# Recognizing a strand and its flanks on molybdopterin synthase

A protein surface that combines exposed backbone, an aromatic ring and charged side chains poses a mixed chemical problem. A binder has to cover the nonpolar parts while offering partners to the polar groups it takes out of water. The site examined here, on the catalytic subunit of molybdopterin synthase from a Phycisphaerae bacterium, was of this kind, and the binder was a nanobody. None of these nanobodies was made or assayed; all structures and binding effects are predictions.

Target sequence: MTIEPVIDVGLERRPVMLLTRAHSAGAGAECSFLGITRPEEHPEHGELICLEYEAHEPMAQQELRSIAEFAAERWSLLSVRLHHALGRVPVGQASVVIQVHSRHRAESFEACRWLIDELKSRVPIWKQECWERSSSWKSGVPLQTTPDSTDCQT

Starting nanobody: QVQLVESGGGLVQAGGSLRLSCAASGITSSISKMGWYRQAPGKERELVAGIIIVTGSTYYADSVKGRFTISRDNAKNTVYLQMNSLKPEDTAVYYCAANSISDGYKTYWGQGTQVTVSS

In silico complex, binder last:
Amino acid sequence: MTIEPVIDVGLERRPVMLLTRAHSAGAGAECSFLGITRPEEHPEHGELICLEYEAHEPMAQQELRSIAEFAAERWSLLSVRLHHALGRVPVGQASVVIQVHSRHRAESFEACRWLIDELKSRVPIWKQECWERSSSWKSGVPLQTTPDSTDCQT
Amino acid sequence: QVQLVESGGGLVQAGGSLRLSCAASGITSSISKMGWYRQAPGKERELVAGIIIVTGSTYYADSVKGRFTISRDNAKNTVYLQMNSLKPEDTAVYYCAANSISDGYKTYWGQGTQVTVSS
Repeated sequence: MTIEPVIDVGLERRPVMLLTRAHSAGAGAECSFLGITRPEEHPEHGELICLEYEAHEPMAQQELRSIAEFAAERWSLLSVRLHHALGRVPVGQASVVIQVHSRHRAESFEACRWLIDELKSRVPIWKQECWERSSSWKSGVPLQTTPDSTDCQT
Repeated sequence: QVQLVESGGGLVQAGGSLRLSCAASGITSSISKMGWYRQAPGKERELVAGIIIVTGSTYYADSVKGRFTISRDNAKNTVYLQMNSLKPEDTAVYYCAANSISDGYKTYWGQGTQVTVSS
């Protein structure tokens, strides 16, 4: 009987957070990454209010699990948690969380870095910008609800 | 920065076909995925089809599986949407979209091209 790594992947309809819990047995390292919505200012549209994320959910779930399983095998990880937000993520809140546990620190650093790069390149998650004075996308693109700050506050 | 230009929309009778094109220009080396969205009047936009550049993997909304095919011409940085067996409910403005890794996962949009399917 081999000890299987704990794989926890998901799409959340809210901003994501680090999971605070007991360490995995045998873990000597944890590496965590949060992708946070930065404040930005646009000359025409004002301040960034939020980012809005959407996905082809069946394929996004499959790809998240695929890259998590690959990383767990390649670096002998004890656990991989990989979650991404859907919907609105206000400035200052996180859209992606990666938490990995390994016996030694090198594997955690390498896997965490690799996971965020793979997520950005392979997972069918799309983002749109929600600005104070409307979407900055070209005319003809349907407006996201901007500047609808009440949607970005949650 | 990436610019996207769509073409190929128009009026077609139900059962007919159209092929949409989206040419990408600018800093295209960092594009990780491209796809098509559509929005009908009074409805929210929906992702129709997409392609992951590094793997070539494609995906489709359930409503268009088997009828639409997304493909890419690597030499021209162009993505196509072949739309067959068109139905009135496919009537929408179709938008090309691209994600760039170098711009913080930013989505670039085309101007949109109208597709109208008459019954």

Residues are numbered sequentially along each chain, without an antibody numbering scheme. On the target, helical K120, S121 and R122 led through V123 and P124 into a strand bearing I125, W126, K127 and Q128, with E54, H56 and M59 nearby. The nanobody met this surface with its three CDR loops and with framework residues, including R45, which formed a salt bridge to target E54. Every edit below was made in the nanobody, and each mutant was compared with the template, the best design up to that point.

## 1. I52V/T55P

This pair of CDR2 edits was predicted to be deleterious, and the template stood. I52 had rested against target R122 and P124, whereas the shorter valine reached only R122. Proline gave up the faint contact of T55 with R122. Reduced nonpolar coverage could explain the result, as could proline's constraint on the loop.

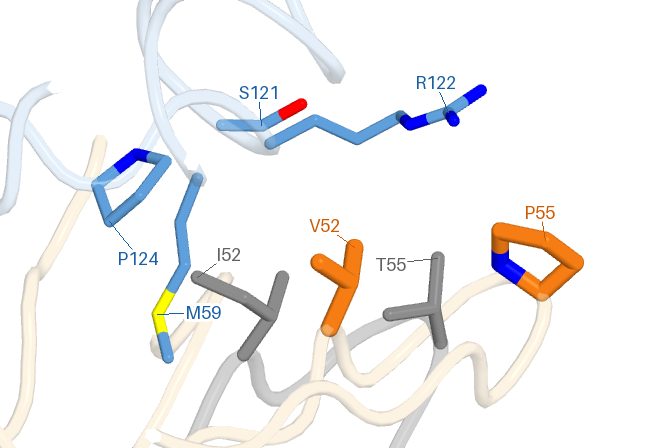
I52V/T55P near target M59, S121, R122 and P124, with old side chains in gray, new ones in orange and target residues in blue. Only one of the repeated predictions is pictured each time, with dashes for its possible hydrogen bonds; the text counts only contacts that most of the models share.

## 2. I31L/S32G/I101L

The predicted effect was neutral, so these edits were not retained. Position 31 made no lasting contact with either side chain. Glycine lost the hydrogen bond from S32 to the target K120 backbone, while L101 in CDR3 covered K120 as well as S121. Binder R45 and W109 also gained contacts with target W137 and K138, respectively. Gains and losses may have cancelled.

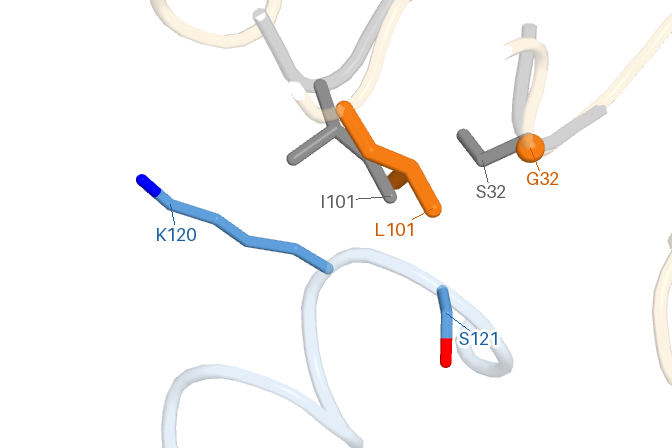
I101L and S32G beside target K120 and S121.

## 3. N99M/Y105F

These CDR3 edits were predicted to be beneficial, and the mutant became the template. Methionine kept the contact of N99 with target W126 and extended to K127. Phenylalanine stayed on K120 but released Y53 and K127, which tyrosine had also touched. The nanobody repositioned, bringing its W109 against target P147. Both new side chains could suit the hydrocarbon stems of the lysines, although neither edit could be credited separately.

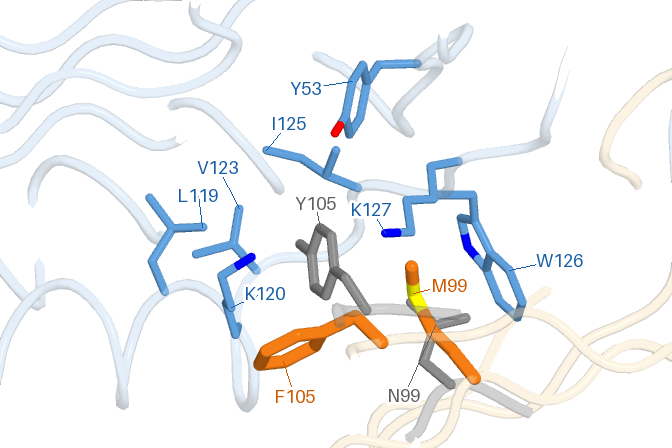
Y105F and N99M among target Y53, K120, I125, W126 and K127.

## 4. K33L/F105R

A strongly deleterious effect was predicted, and the pair was discarded. In CDR1, leucine preserved the packing of K33 on target P124 and W126 but could not reproduce its hydrogen bond to the K120 backbone. R105 bonded to the backbone of target L119, V123 and I125, while the nanobody shifted and its M99 left K127. The new bonds evidently did not compensate, perhaps because position 33 needed a polar tip or because arginine was costly to take out of water.

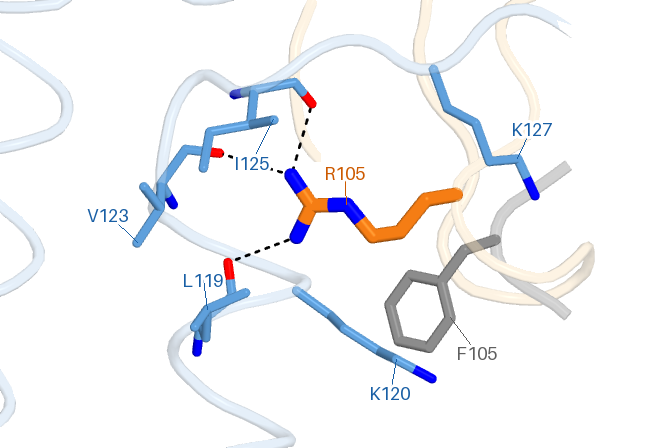
F105R with target L119, K120, V123, I125 and K127.

## 5. M34V/T58F/A98V

Together these edits were predicted to be strongly deleterious and were dropped. Before and after, positions 34 and 98 only grazed target W126, and position 58 only grazed target M59. The binding geometry nevertheless changed: despite some new contacts, binder Y37, M99 and W109 lost their packing on E54, K127 and P147, respectively. The edited residues' own contacts did not explain this, which suggested an indirect effect on loop support.

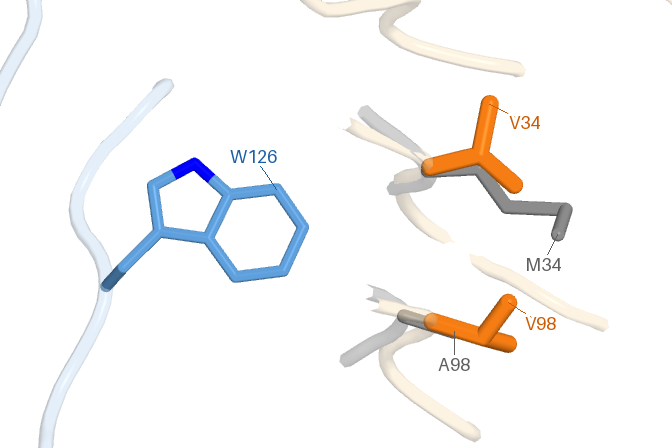
M34V and A98V near target W126.

## 6. S32R/F105Y/T107I

This mutant was set aside, its edits predicted to be strongly deleterious. R32 lay on target S121 as serine had, and Y105 added a hydrogen bond to the K120 backbone. Isoleucine packed on target W126 and K127 but lacked the hydroxyl through which T107 had bonded to the K127 backbone. The nanobody moved, and its M99 and W109 lost K127 and P147. Leaving the strand backbone without its partner was one plausible cost.

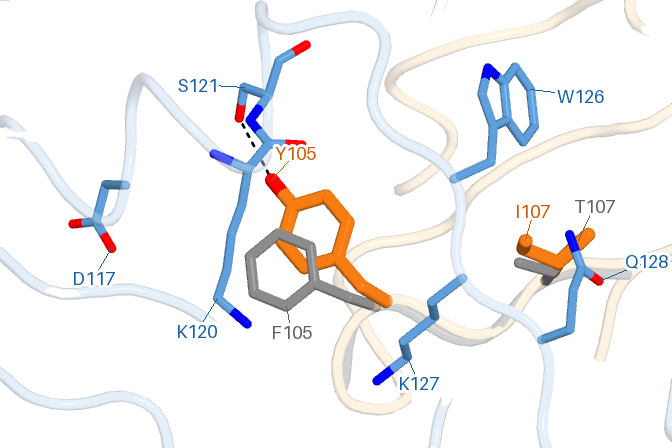
F105Y and T107I near target K120, S121, W126, K127 and Q128.

## 7. G35K

On its own, G35K was predicted to be strongly deleterious and was rejected. Glycine, at the end of CDR1, had lain at the fringe of target W126; with lysine, no reliable binding arrangement emerged. The absence of a side chain had probably left room for the indole ring, room that a long, charged residue would invade.

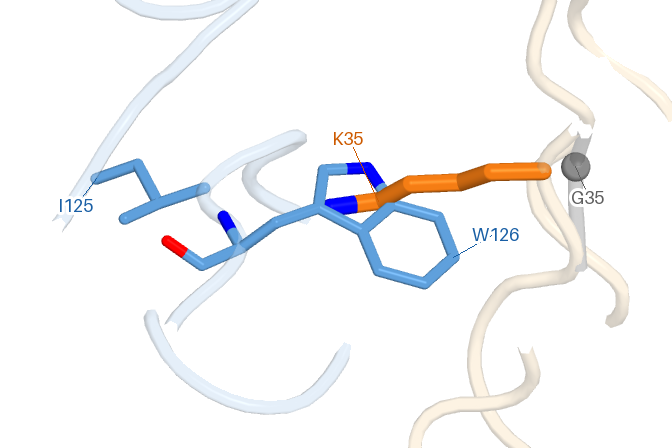
G35K laid onto the template's pose, beside target I125 and W126.

## 8. F105M

The single edit F105M was predicted to be beneficial and entered the template. Methionine packed on target K120, as phenylalanine had, and binder M99 lost its contact with K127. The contacts alone did not account for the gain. A flexible, unbranched side chain may simply have fitted the lysine stem better than a rigid ring.

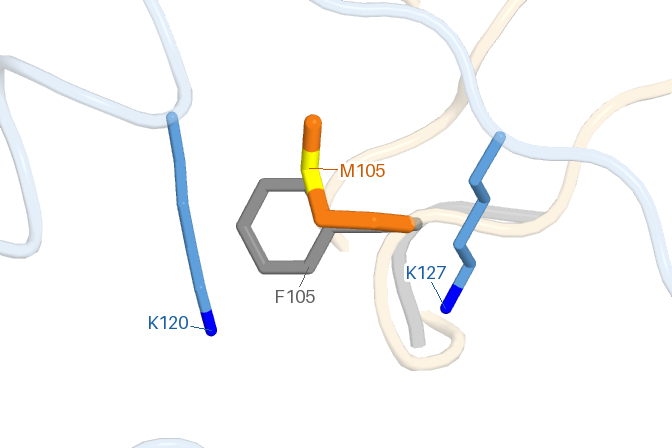
F105M beside target K120 and K127.

## 9. M99R

Arginine at position 99 was predicted to be strongly deleterious, so methionine remained. M99 had lain against target W126, but the mutant could not be placed on the target with confidence. Although arginine can stack on tryptophan, here it would probably have brought a bulky positive group into a confined space near target K127.

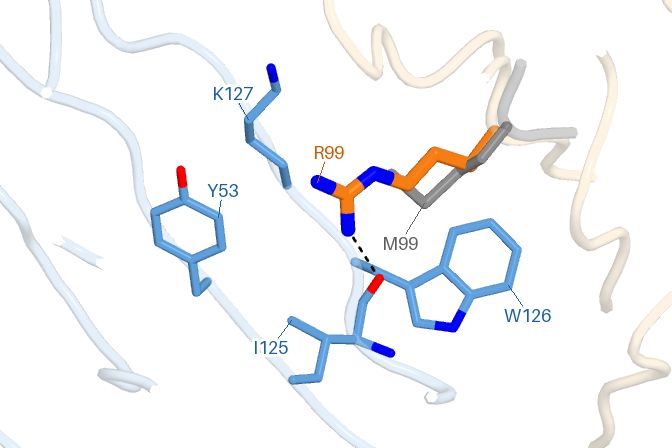
M99R with target Y53, I125, W126 and K127.

## 10. Y59M/I101H/M105W

The combination was predicted to be deleterious and was not adopted. In CDR2, Y59 had packed on target H56, M59 and P124 and hydrogen-bonded to W126. Its replacement touched A55, H56 and W126 without that bond. H101 moved from target S121 to K120, and W105 stayed on K120 while adding a backbone bond to K127.

As the nanobody reoriented, its Y37 lost target E54 and W126, and its E44 approached the like charge of target E52. Those changes may have outweighed the new contacts.

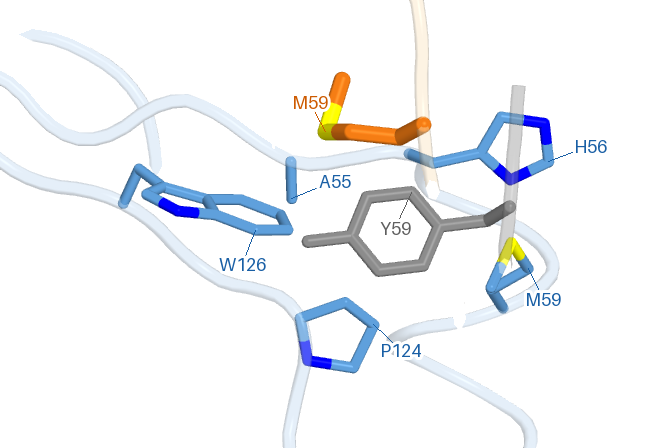
Binder Y59M with target A55, H56, M59, P124 and W126.

## 11. A98Y

A deleterious effect was predicted for A98Y, which left the template unchanged. Alanine had brushed target W126, whereas the much larger tyrosine found no stable partner on the target. Binder M99 regained K127, but Y37 lost its packing on E54. The extra bulk seemed to disturb neighboring residues without adding to the interface.

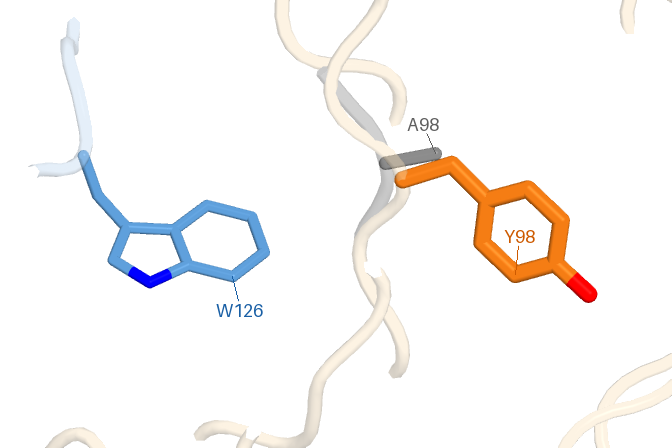
A98Y near target W126.

## 12. K33R/G35S/T107P

These edits were predicted to be strongly deleterious and went no further. In the template, K33 had bonded to the backbone of target K120, V123 and I125, G35 had bordered W126, and T107 had bonded to the K127 backbone. The mutant gave no dependable complex. Arginine's different geometry, crowding by serine or proline's lack of hydrogen-bond donors could each have contributed.

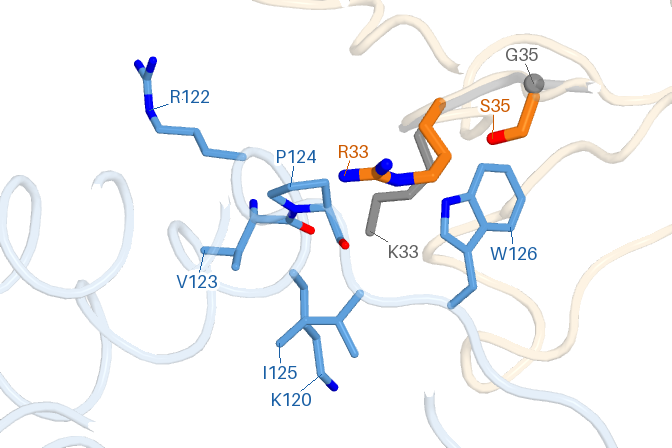
K33R and G35S laid onto the template's pose, near target K120, V123, P124, I125 and W126.

## 13. G104K

Replacing this CDR3 glycine was predicted to be strongly deleterious, and G104 was kept. Its backbone had hydrogen-bonded to target K127, whereas lysine lost that bond and made only marginal contact with target R38. The loop may have needed a conformation accessible mainly to glycine, and a positive charge was a poor match for these basic neighbors.

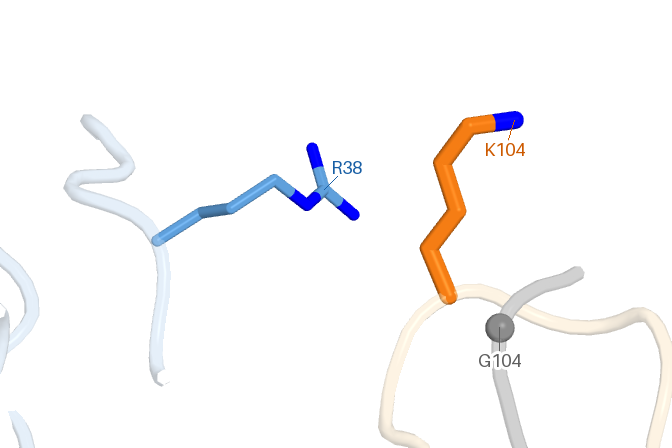
G104K beside target R38.

## 14. G35I/Y59M/M99Y

The prediction for this set was strongly deleterious, and the template was retained. I35 now pressed on target W126, and Y99 packed there as methionine had. The methionine at binder position 59 covered H56, P124 and W126 but lacked tyrosine's hydrogen bond. Binder Y37 again lost target E54, and the backbone bond from binder Y60 to H56 disappeared. Added bulk around the indole may have displaced these polar contacts.

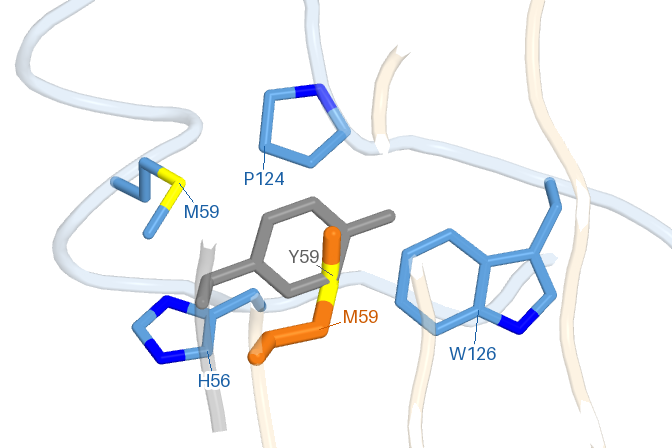
Binder Y59M with target H56, M59, P124 and W126.

## 15. K33Q/M99N/I101S

These edits were predicted to be beneficial, and all were carried into the template. Glutamine gave up the bonds of K33 to the target K120 and V123 backbone, kept the one to I125, and both bonded to and packed on W126. The restored N99 also lay on W126 and bonded to the I125 backbone. S101 relinquished target S121, and binder Y60 lost its bond to H56.

Neutral amides can donate and accept hydrogen bonds without burying a charge, which may have suited the strand. The share of each edit remained unknown.

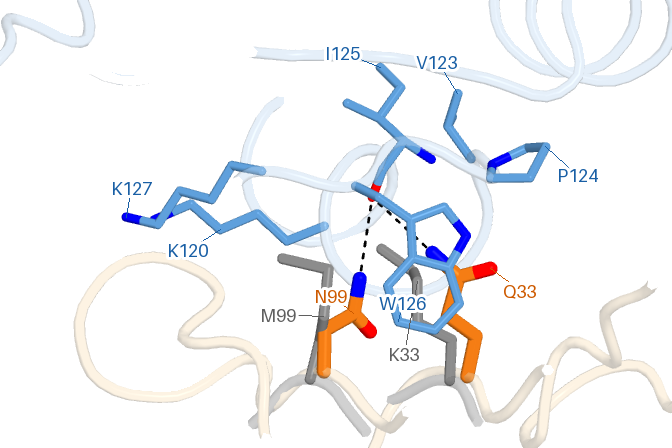
K33Q and M99N along target K120, V123, P124, I125, W126 and K127.

## 16. S32G/S57T/D103Y

This trio was predicted to be deleterious and was not kept. T57 in CDR2 packed more fully on target M59 than serine had. Y103 in CDR3, replacing an aspartate with no persistent contact, lay on target I116 and bonded to D117, and binder L47 gained H56. Glycine, however, again lost the bond from S32 to the K120 backbone. That loss may have mattered, although the earlier combination containing S32G had been neutral.

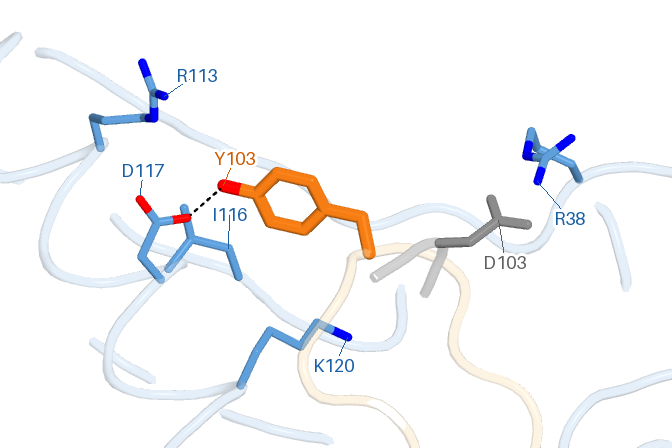
D103Y among target R38, R113, I116, D117 and K120.

## The resulting design and the preferences of the site

Mutant 15 was the best design overall. It differed from the start by K33Q/I101S/Y105M and was predicted to bind far better, with a confidently modelled interface.

Final nanobody: QVQLVESGGGLVQAGGSLRLSCAASGITSSISQMGWYRQAPGKERELVAGIIIVTGSTYYADSVKGRFTISRDNAKNTVYLQMNSLKPEDTAVYYCAANSSSDGMKTYWGQGTQVTVSS

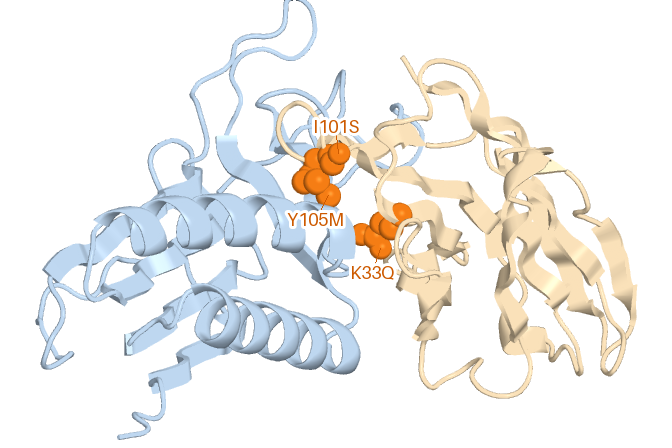
The whole final complex, with the target in pale blue, the binder in pale orange and side chains that differ from the start as orange spheres.

The predictions favored a close enclosure of target W126, formed by binder Q33, Y37, L47, A97, N99 and T107, with a hydrogen bond from Y59. They also favored polar partners for the neighboring backbone: the amides of Q33 and N99 at I125, and T107 and the G104 backbone at K127. Methionine at position 99 was also compatible with a well-ranked interface.

On one flank, the preferred arrangement placed flexible, nonpolar M105 on target K120, S32 at the K120 backbone and I52 across R122 and P124. Position 101 needed no steady contact. On the other flank, framework Y37 and R45 held target E54 and joined Y95 and W109 around W137, although these residues were never edited.

The clearest things to avoid, each isolated by a single edit, were a positive charge at position 35, 99 or 104 and a large ring at 98. Combined edits also argued, less directly, against any side chain at 35 and against replacing Y59 or T107. Overall, the predictions favored room for the indole and uncharged partners for the strand over added bulk at the edges.